# Side-chain substitutions in a minibinder against a cyanobacterial nucleic acid-binding protein

The starting design was a 69-residue minibinder that rested mainly by its first helix on the target, a nucleic acid-binding protein from Cyanobacteriota. All structures and binding changes described here were computed, and none was checked by experiment.

Target sequence: MIVVSDTSPLCYLLLIEEIEVLPQLFNRVIIPPRVRDELLAPAAPLVVREWITQPPDWLEMQAITGEIDAALNQLDLGEQEAITLALQLKADLILLDDLAARRIATQFELEIVGLLGILGSAAEKRRIDFSTAIERLQQTTFRVSPKLIQSLLQQYQKDEQP

Starting binder: MRISIQYLSMIMFRVYRKLERHEGSRRVREARRRIEEARRELERRGGSVPEEEAREYLRRLDAYERLVR

The two are predicted to dock like this:
């Protein structure tokens, strides 16, 4: 399985202390150098910058080749390169949260998973407590509708609670 | 009331990344430099800042983001 990630899913998983779901679900995750550079940026949160200086073995770096499609020009540079890389690799999944990026990736017929989908899959496999992860996520800048959260909490209900 | 520095840093990081593709502009390059300086200052302090101070950071970030809209 070929999985490419943008910057945002990695950032939020680090902030909520659930980054290890990625190797558990996908084995390996591939990022372009632009995404790595965004994670290293001085403006990135400290926990993110420290983590990427010693990247785990399951995180692979791979550069894009050739040109970036003009349809991507309005997106952040990391998003442009992540989508381009996913197309070039014929990736099975791309990890994306930004609405504009997801819309354009859909136009290119990429299969997209967002942060909530990642957490839901991990909870289904009993790797995390979904309600705890959502509580942590709600304390960040991540925006999700209350109806969607309630639906996902009901779907992944606290089966793991005694 | 106090606002966490981690929360502010995520907003700073989002604006910082959005500005990157516009670095041909001198004003954008200066804005990104100022975000970097603010980040380092907040990291030295750690924890949280008073709400009034947080609103000043947010107002500046909003102004920087408007440079590219």
């Amino acid at each position: 399985m070929i999985v490419v990630s943008d910057t945002s899913p990695l950032c939020y998983l680090l902030l909520i202390e659930e980054i290890e779901v990625l190797p558990q679900l996908f084995n390996r995750v591939i990022i372009p150098p632009r995404v790595r550079d965004e994670l290293l940026a001085p403006a990135a949160p400290l926990v993110v910058r420290e983590w990427i200086t010693q990247p785990p073995d399951w995180l692979e770096m791979q550069a894009i080749t050739g040109e970036i499609d003009a349809a991507l020009n309005q997106l952040d540079l990391g998003e442009q390169e992540a989508i381009t890389l996913a197309l070039q690799l014929k990736a099975d999944l791309i990890l994306l949260d930004d609405l504009a990026a997801r819309r354009i990736a859909t136009q290119f017929e990429l299969e997209i998973v967002g942060l909530l989908g990642i957490l839901g899959s991990a909870a289904e496999k009993r790797r995390i407590d979904f309600s705890t992860a959502i509580e942590r996520l709600q304390q960040t800048t991540f925006r999700v509708s209350p109806k969607l959260i309630q639906s996902l909490l009901q779907q992944y209900q606290k089966d793991e609670q005694p | 009331m106090r606002i966490s520095i981690q929360y502010l840093s995520m907003i700073m990081f989002r604006v910082y990344r959005k500005l990157e593709r516009h670095e041909g502009s001198r004003r954008v390059r200066e804005a990104r430099r100022r975000i970097e300086e603010a980040r380092r200052e907040l990291e030295r302090r750690g924890g949280s800042v008073p709400e009034e101070e947080a609103r000043e950071y947010l107002r500046r970030l909003d102004a920087y983001e408007r440079l590219v809209r």

Along the binder's first helix, Gln6, Tyr7, Met10 and Ile11 covered the target around Leu15 and Thr141, while binder Phe13 and Tyr16 met the target's Ala41 to Pro45 loop. Binder Glu20 and Arg21 formed salt bridges with target Arg34 and Asp76, respectively. From the second helix, binder Glu36, Arg39 and Glu43 faced the same target loop and nearby Arg49.

## E20D

With E20D engineered into it, the binder was predicted to be an essentially unchanged partner for the target. Near the end of the first helix, aspartate kept glutamate's salt bridge to target Arg34, its contact with Leu77 and its proximity to the like-charged Glu38. Either acid apparently had enough reach. The starting design remained the running best.

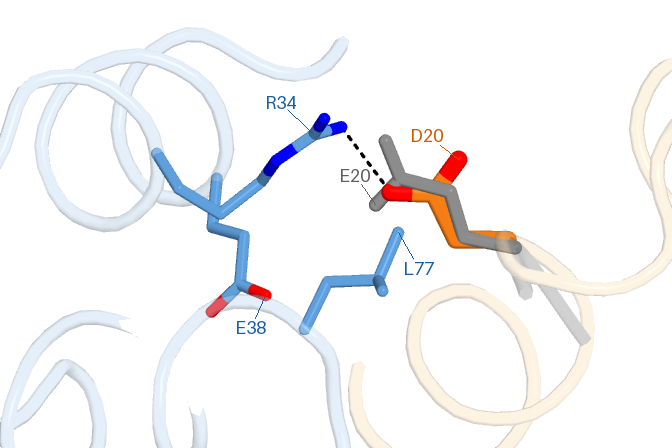
E20D beside target Arg34, Glu38 and Leu77, with the old side chain in gray, the new one in orange and target residues in blue. Only one of the repeated predictions is pictured each time, with dashes for its possible hydrogen bonds; only those that persist from model to model count as bonds in the text.

## H22F

H22F improved predicted binding. Neither histidine nor phenylalanine made lasting contact with the target from this binder loop, so the contacts did not explain the gain. The candidate became the running best.

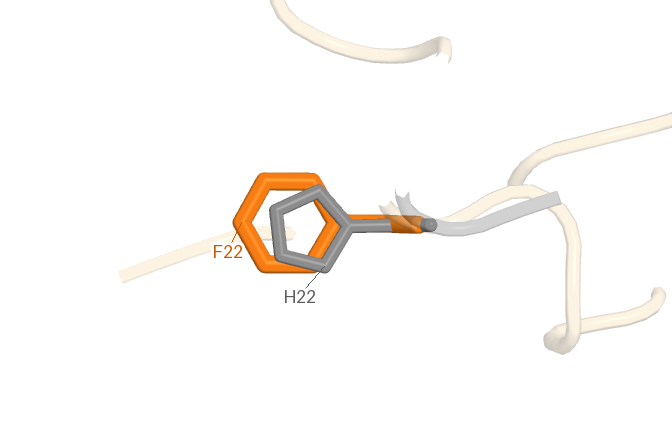
H22F, with no target residue near enough to show.

## E20R

The computed call for E20R was that binding went down. Arginine still touched target Leu77, but the salt bridge to Arg34 gave way to two neighboring positive charges. Together with the tolerated aspartate, this suggested that charge mattered more here than exact length. Glu20 stayed in the binder.

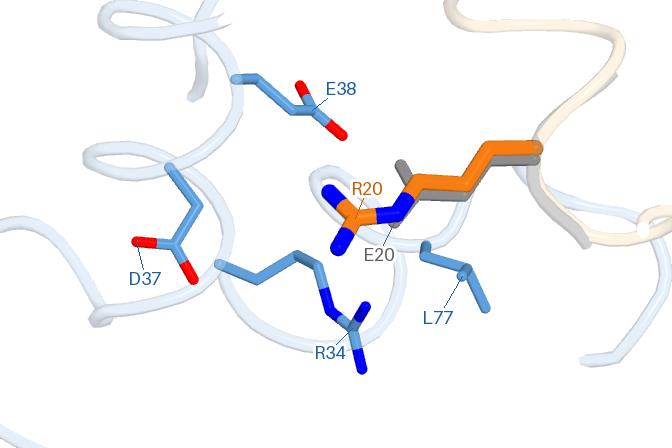
E20R with target Arg34, Asp37, Glu38 and Leu77.

## F13K

The short version for F13K was a prediction of far worse binding. From the first helix, phenylalanine had nestled among target Thr7, Cys11, Glu38, Ala43, Ala44 and Pro45. The lysine variant could not be placed reliably, leaving its contacts unknown, although burying a charge in place of an aromatic ring is usually costly. It was dropped.

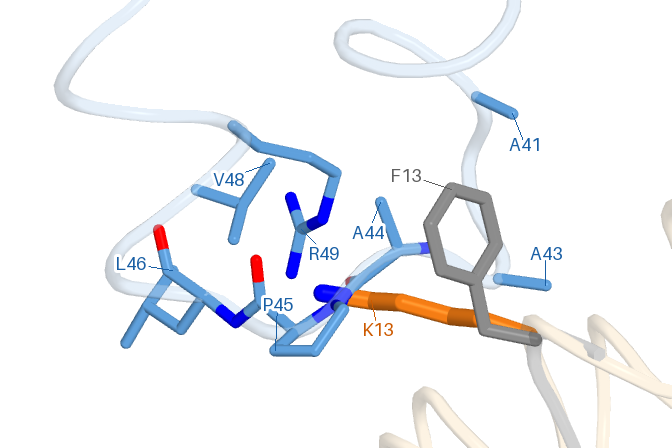
F13K laid onto the earlier design's pose, near target Ala41, Ala43, Ala44 and Pro45.

## G46K

Bearing G46K, the binder was predicted to hold the target about as strongly as before. This loop position had no persistent target contact with either residue. Contacts shifted elsewhere, with binder Arg17 gaining a salt bridge to target Asp6 and binder Ile11 leaving target Thr141, but to no evident net benefit. The substitution was not kept.

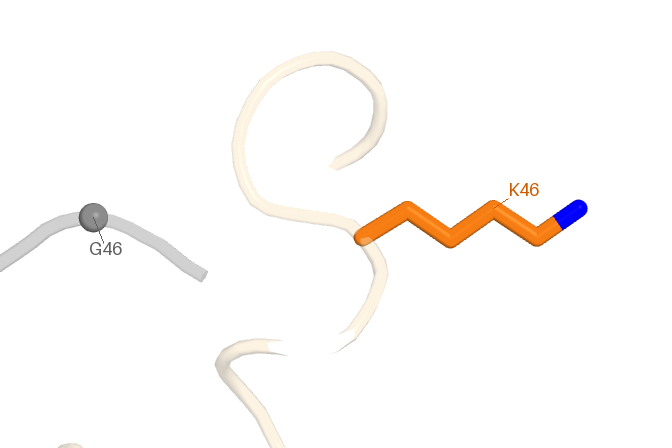
G46K, with the old binder laid onto the new pose and no target residue within range.

## R21Y

Once R21Y was built in, the modelled binder became a much looser partner. In the loop after the first helix, arginine had hydrogen-bonded to the backbone of target Asn73 and Gln74 and lain against Gln74, Leu75 and Leu77. A rigid, neutral ring probably could not reproduce this, though the variant's placement was too uncertain to tell. The binder kept Arg21.

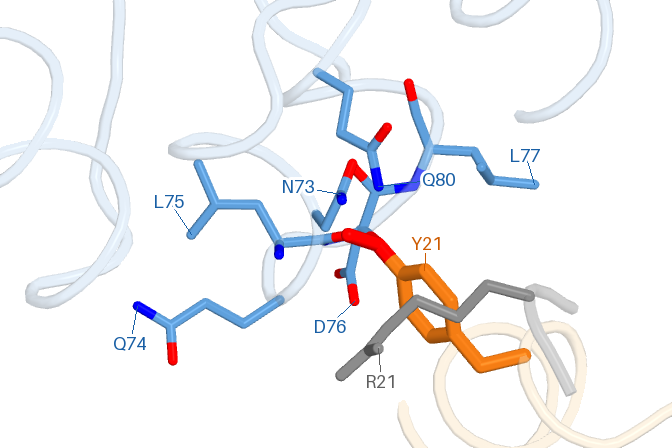
R21Y with target Asn73 through Leu77 and Gln80.

## Q6P

Q6P weakened predicted binding. Glutamine had rested on target Leu15, whereas proline made no stable contact, and a new one between binder Met10 and target Cys11 did not compensate. Proline also lacks a backbone amide hydrogen and may have disturbed the first helix. The running best was unchanged.

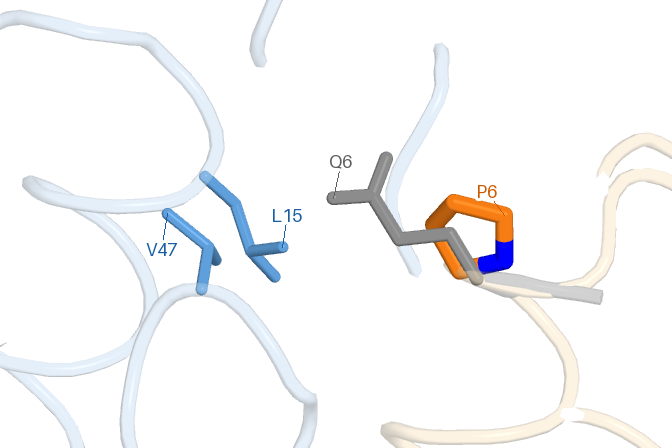
Q6P near target Leu15 and Val47.

## I11N+Y16F

For I11N+Y16F, the prediction was that binding fell sharply. Binder Ile11 had leaned on target Thr141, which asparagine only grazed. Further along the first helix, phenylalanine preserved tyrosine's contacts with target Ala41 and Ala43. Lost nonpolar packing at position 11 was a plausible cause, but the missing tyrosine hydroxyl could also have mattered. Both substitutions were discarded.

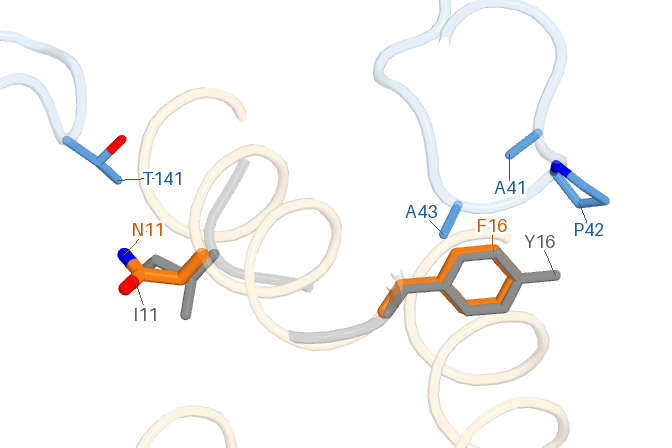
I11N+Y16F with target Ala41, Pro42, Ala43 and Thr141.

## Y7R

In short, better binding was expected from Y7R. Early in the first helix, tyrosine had lain across target Thr140 and Thr141. Arginine gave up Thr141 but stayed against Thr140 and hydrogen-bonded to its backbone, which may explain the gain, since loops often expose carbonyls to such donors. Y7R joined H22F in the running best.

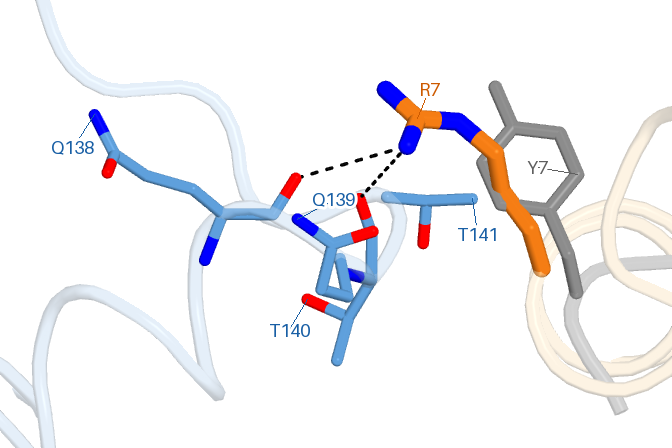
Y7R beside target Gln138, Gln139, Thr140 and Thr141.

## Q6R+M10E

Carrying Q6R+M10E in its first helix, the binder was predicted to bind less strongly. Its Arg6 only brushed target Leu15 and Thr140. Binder Glu10 gained hydrogen bonds to target Thr141 but lost methionine's contacts with Cys11, Tyr12 and Pro45. Polar bonds seemed a poor trade for that packing, although the two substitutions' effects could not be separated. Neither was kept.

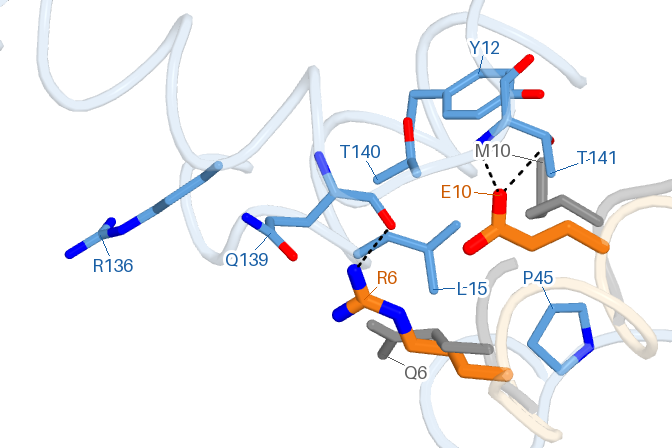
Q6R+M10E with target Tyr12, Leu15, Pro45, Thr140 and Thr141.

## E20M+R21W

Engineering in E20M+R21W gave the target a far looser predicted partner. Methionine lost the salt bridge to target Arg34 and settled against Glu38 and Ala41. Tryptophan turned toward target Arg34, Asp37 and Glu38, abandoning arginine's bonds to Asn73, Gln74 and Asp76. New salt bridges from binder Arg17 and Lys18 apparently could not offset the combined losses, and the pair was rejected.

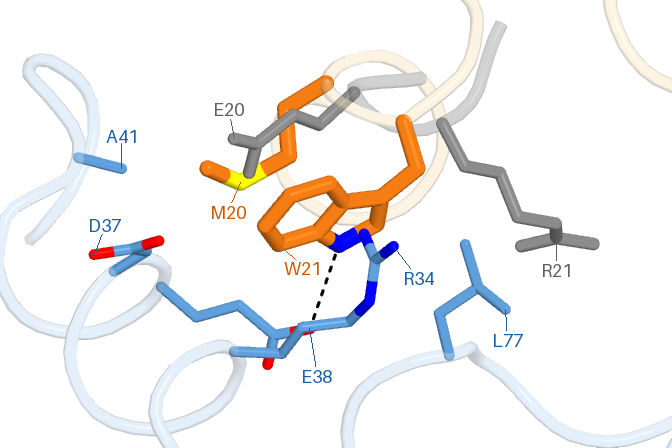
E20M+R21W, with the old binder laid onto the new pose, near target Arg34, Asp37, Glu38, Ala41 and Leu77.

## Q6P alongside Arg7

Q6P, now tested next to binder Arg7, again reduced computed binding. The contact with target Leu15 vanished, as did the hydrogen bond from binder Arg7 to the backbone of target Thr140. Proline thus seemed unsuitable with either neighbor, and the binder retained Gln6.

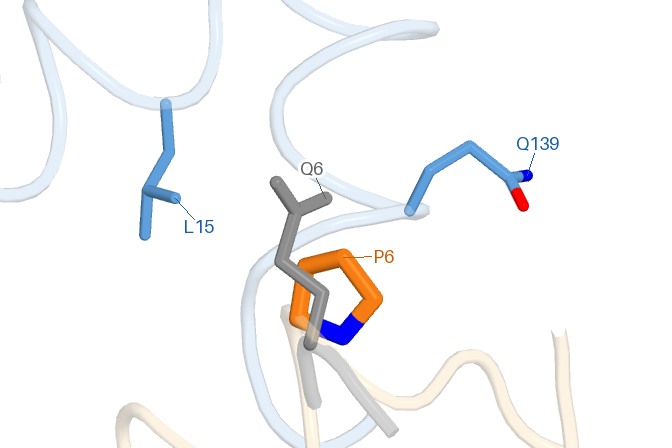
Q6P near target Leu15 and Gln139.

## R7Y+E43D

The call for R7Y+E43D was that predicted binding went up. Tyrosine again covered target Thr140 and Thr141, aspartate in the second helix kept the salt bridge to target Arg49, and binder Arg21 picked up target Leu75. This candidate differed from the earlier H22F design only by E43D, which pointed to the shorter acid as helpful, though the retained salt bridge did not show why. It became the running best.

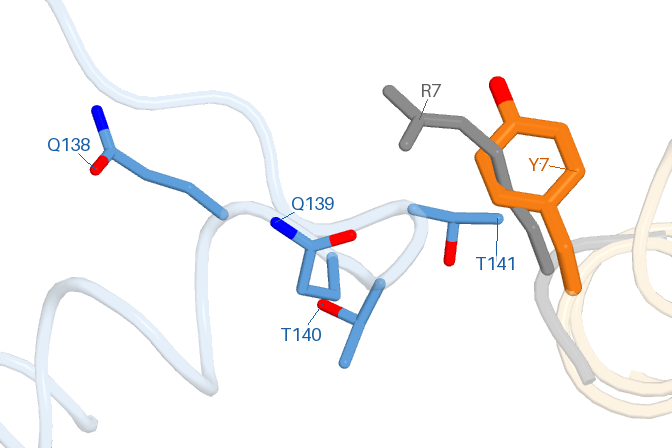
The R7Y substitution beside target Gln138 through Thr141.

## R21L

The brief verdict on R21L was much worse predicted binding. Leucine touched only target Leu77, losing the backbone hydrogen bonds to Asn73 and Gln74, the packing against Gln74 and Leu75, and the salt bridge to Asp76. As with tyrosine and tryptophan, the loss of a long, positively charged donor was a likely cause. The candidate was set aside.

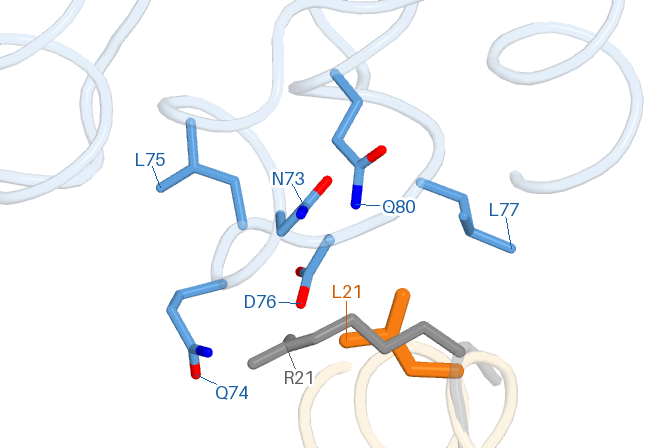
R21L with target Asn73 through Leu77 and Gln80.

## R39Q

With R39Q in its second helix, the binder was predicted to grip the target more strongly. Glutamine stayed against target Ala43 but lost arginine's hydrogen bond to that residue's backbone. It also removed a positive charge near target Arg49, a relief that probably outweighed the lost bond. R39Q entered the running best.

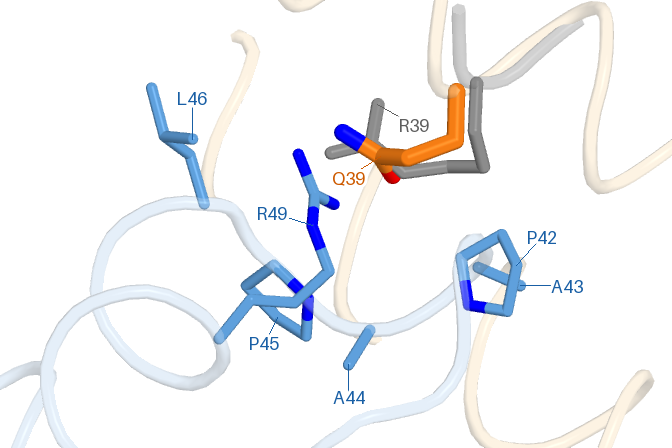
R39Q facing target Pro42 through Leu46 and Arg49.

## Y16F+I35L

Introducing Y16F+I35L made the binder a looser partner in the model. Its Phe16 still met target Ala41 and Ala43, and its Leu35, in the second helix, skimmed target Ala43 as isoleucine had. Binder Arg21 left target Leu75, yet binder Arg17 gained salt bridges, so the contacts offered no clear explanation. The pair was not carried forward.

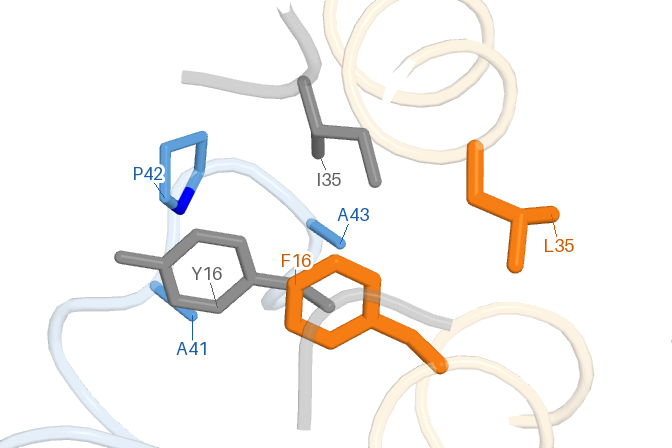
Y16F+I35L with target Ala41, Pro42 and Ala43.

## F13G

F13G greatly weakened predicted binding. All of the ring's packing disappeared, leaving a hydrogen bond between the backbones of binder Gly13 and target Ala43. Since glycine added no charge, this and the lysine result suggested that the ring itself was important, although glycine may also have loosened the helix. The binder kept Phe13.

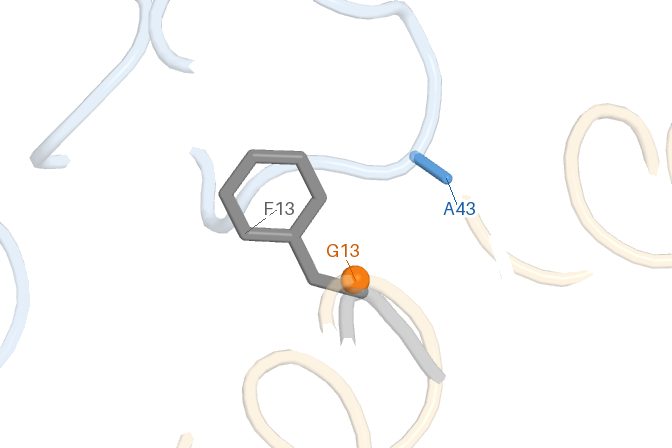
F13G near target Ala43, with the old binder laid onto the new pose.

## K18A+D43E

For K18A+D43E, computed binding was down. At position 18 in the first helix, both lysine and alanine had only marginal contact with target Asp76. Binder Glu43 kept the salt bridge to target Arg49 and added contact with Leu46. The result fitted a preference for aspartate, but the contacts did not explain it, and K18A may have contributed. Neither substitution was adopted.

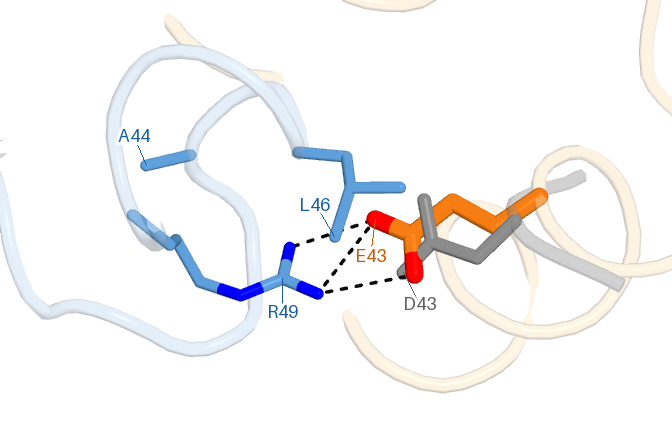
The D43E substitution with target Ala44, Leu46 and Arg49.

## The resulting design

The best design overall carried H22F+R39Q+E43D. It was predicted to bind far better than the starting design, and its interface was modelled with confidence.

Final binder: MRISIQYLSMIMFRVYRKLERFEGSRRVREARRRIEEAQRELDRRGGSVPEEEAREYLRRLDAYERLVR

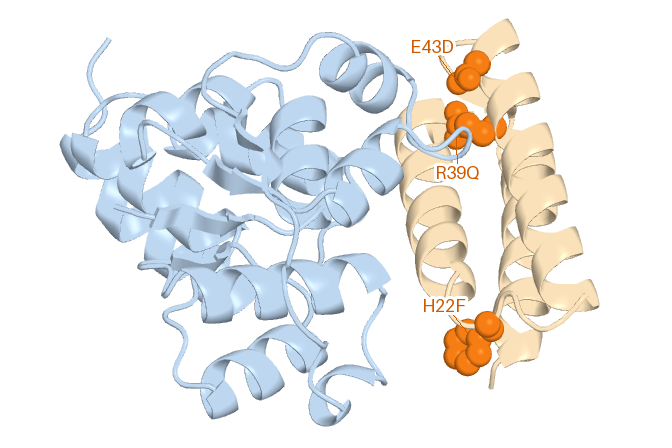
The final complex, with the target in pale blue, the binder in pale orange and the side chains changed from the start as orange spheres.

## What this target wants from a binder

The predictions most clearly favored two binder anchors: the aromatic Phe13 between target Cys11 and the Ala43 to Pro45 loop, and the long, positive Arg21 along target Gln74 to Leu77. They also favored an acid of either length at binder position 20, opposite target Arg34. Nonpolar Met10 and Ile11 and aromatic Tyr16 looked worth keeping in the binder, although they were changed only in pairs. Position 7 accepted tyrosine or arginine, with arginine ahead in the direct comparison.

Near target Arg49, the predictions preferred neutral glutamine at binder position 39 and, less directly, aspartate at 43. Phenylalanine at 22 helped for reasons the contacts did not reveal. The binder changes to avoid were proline at 6, loss of the ring at 13, an uncharged replacement at 21, and positive charge facing target Arg34 or Arg49.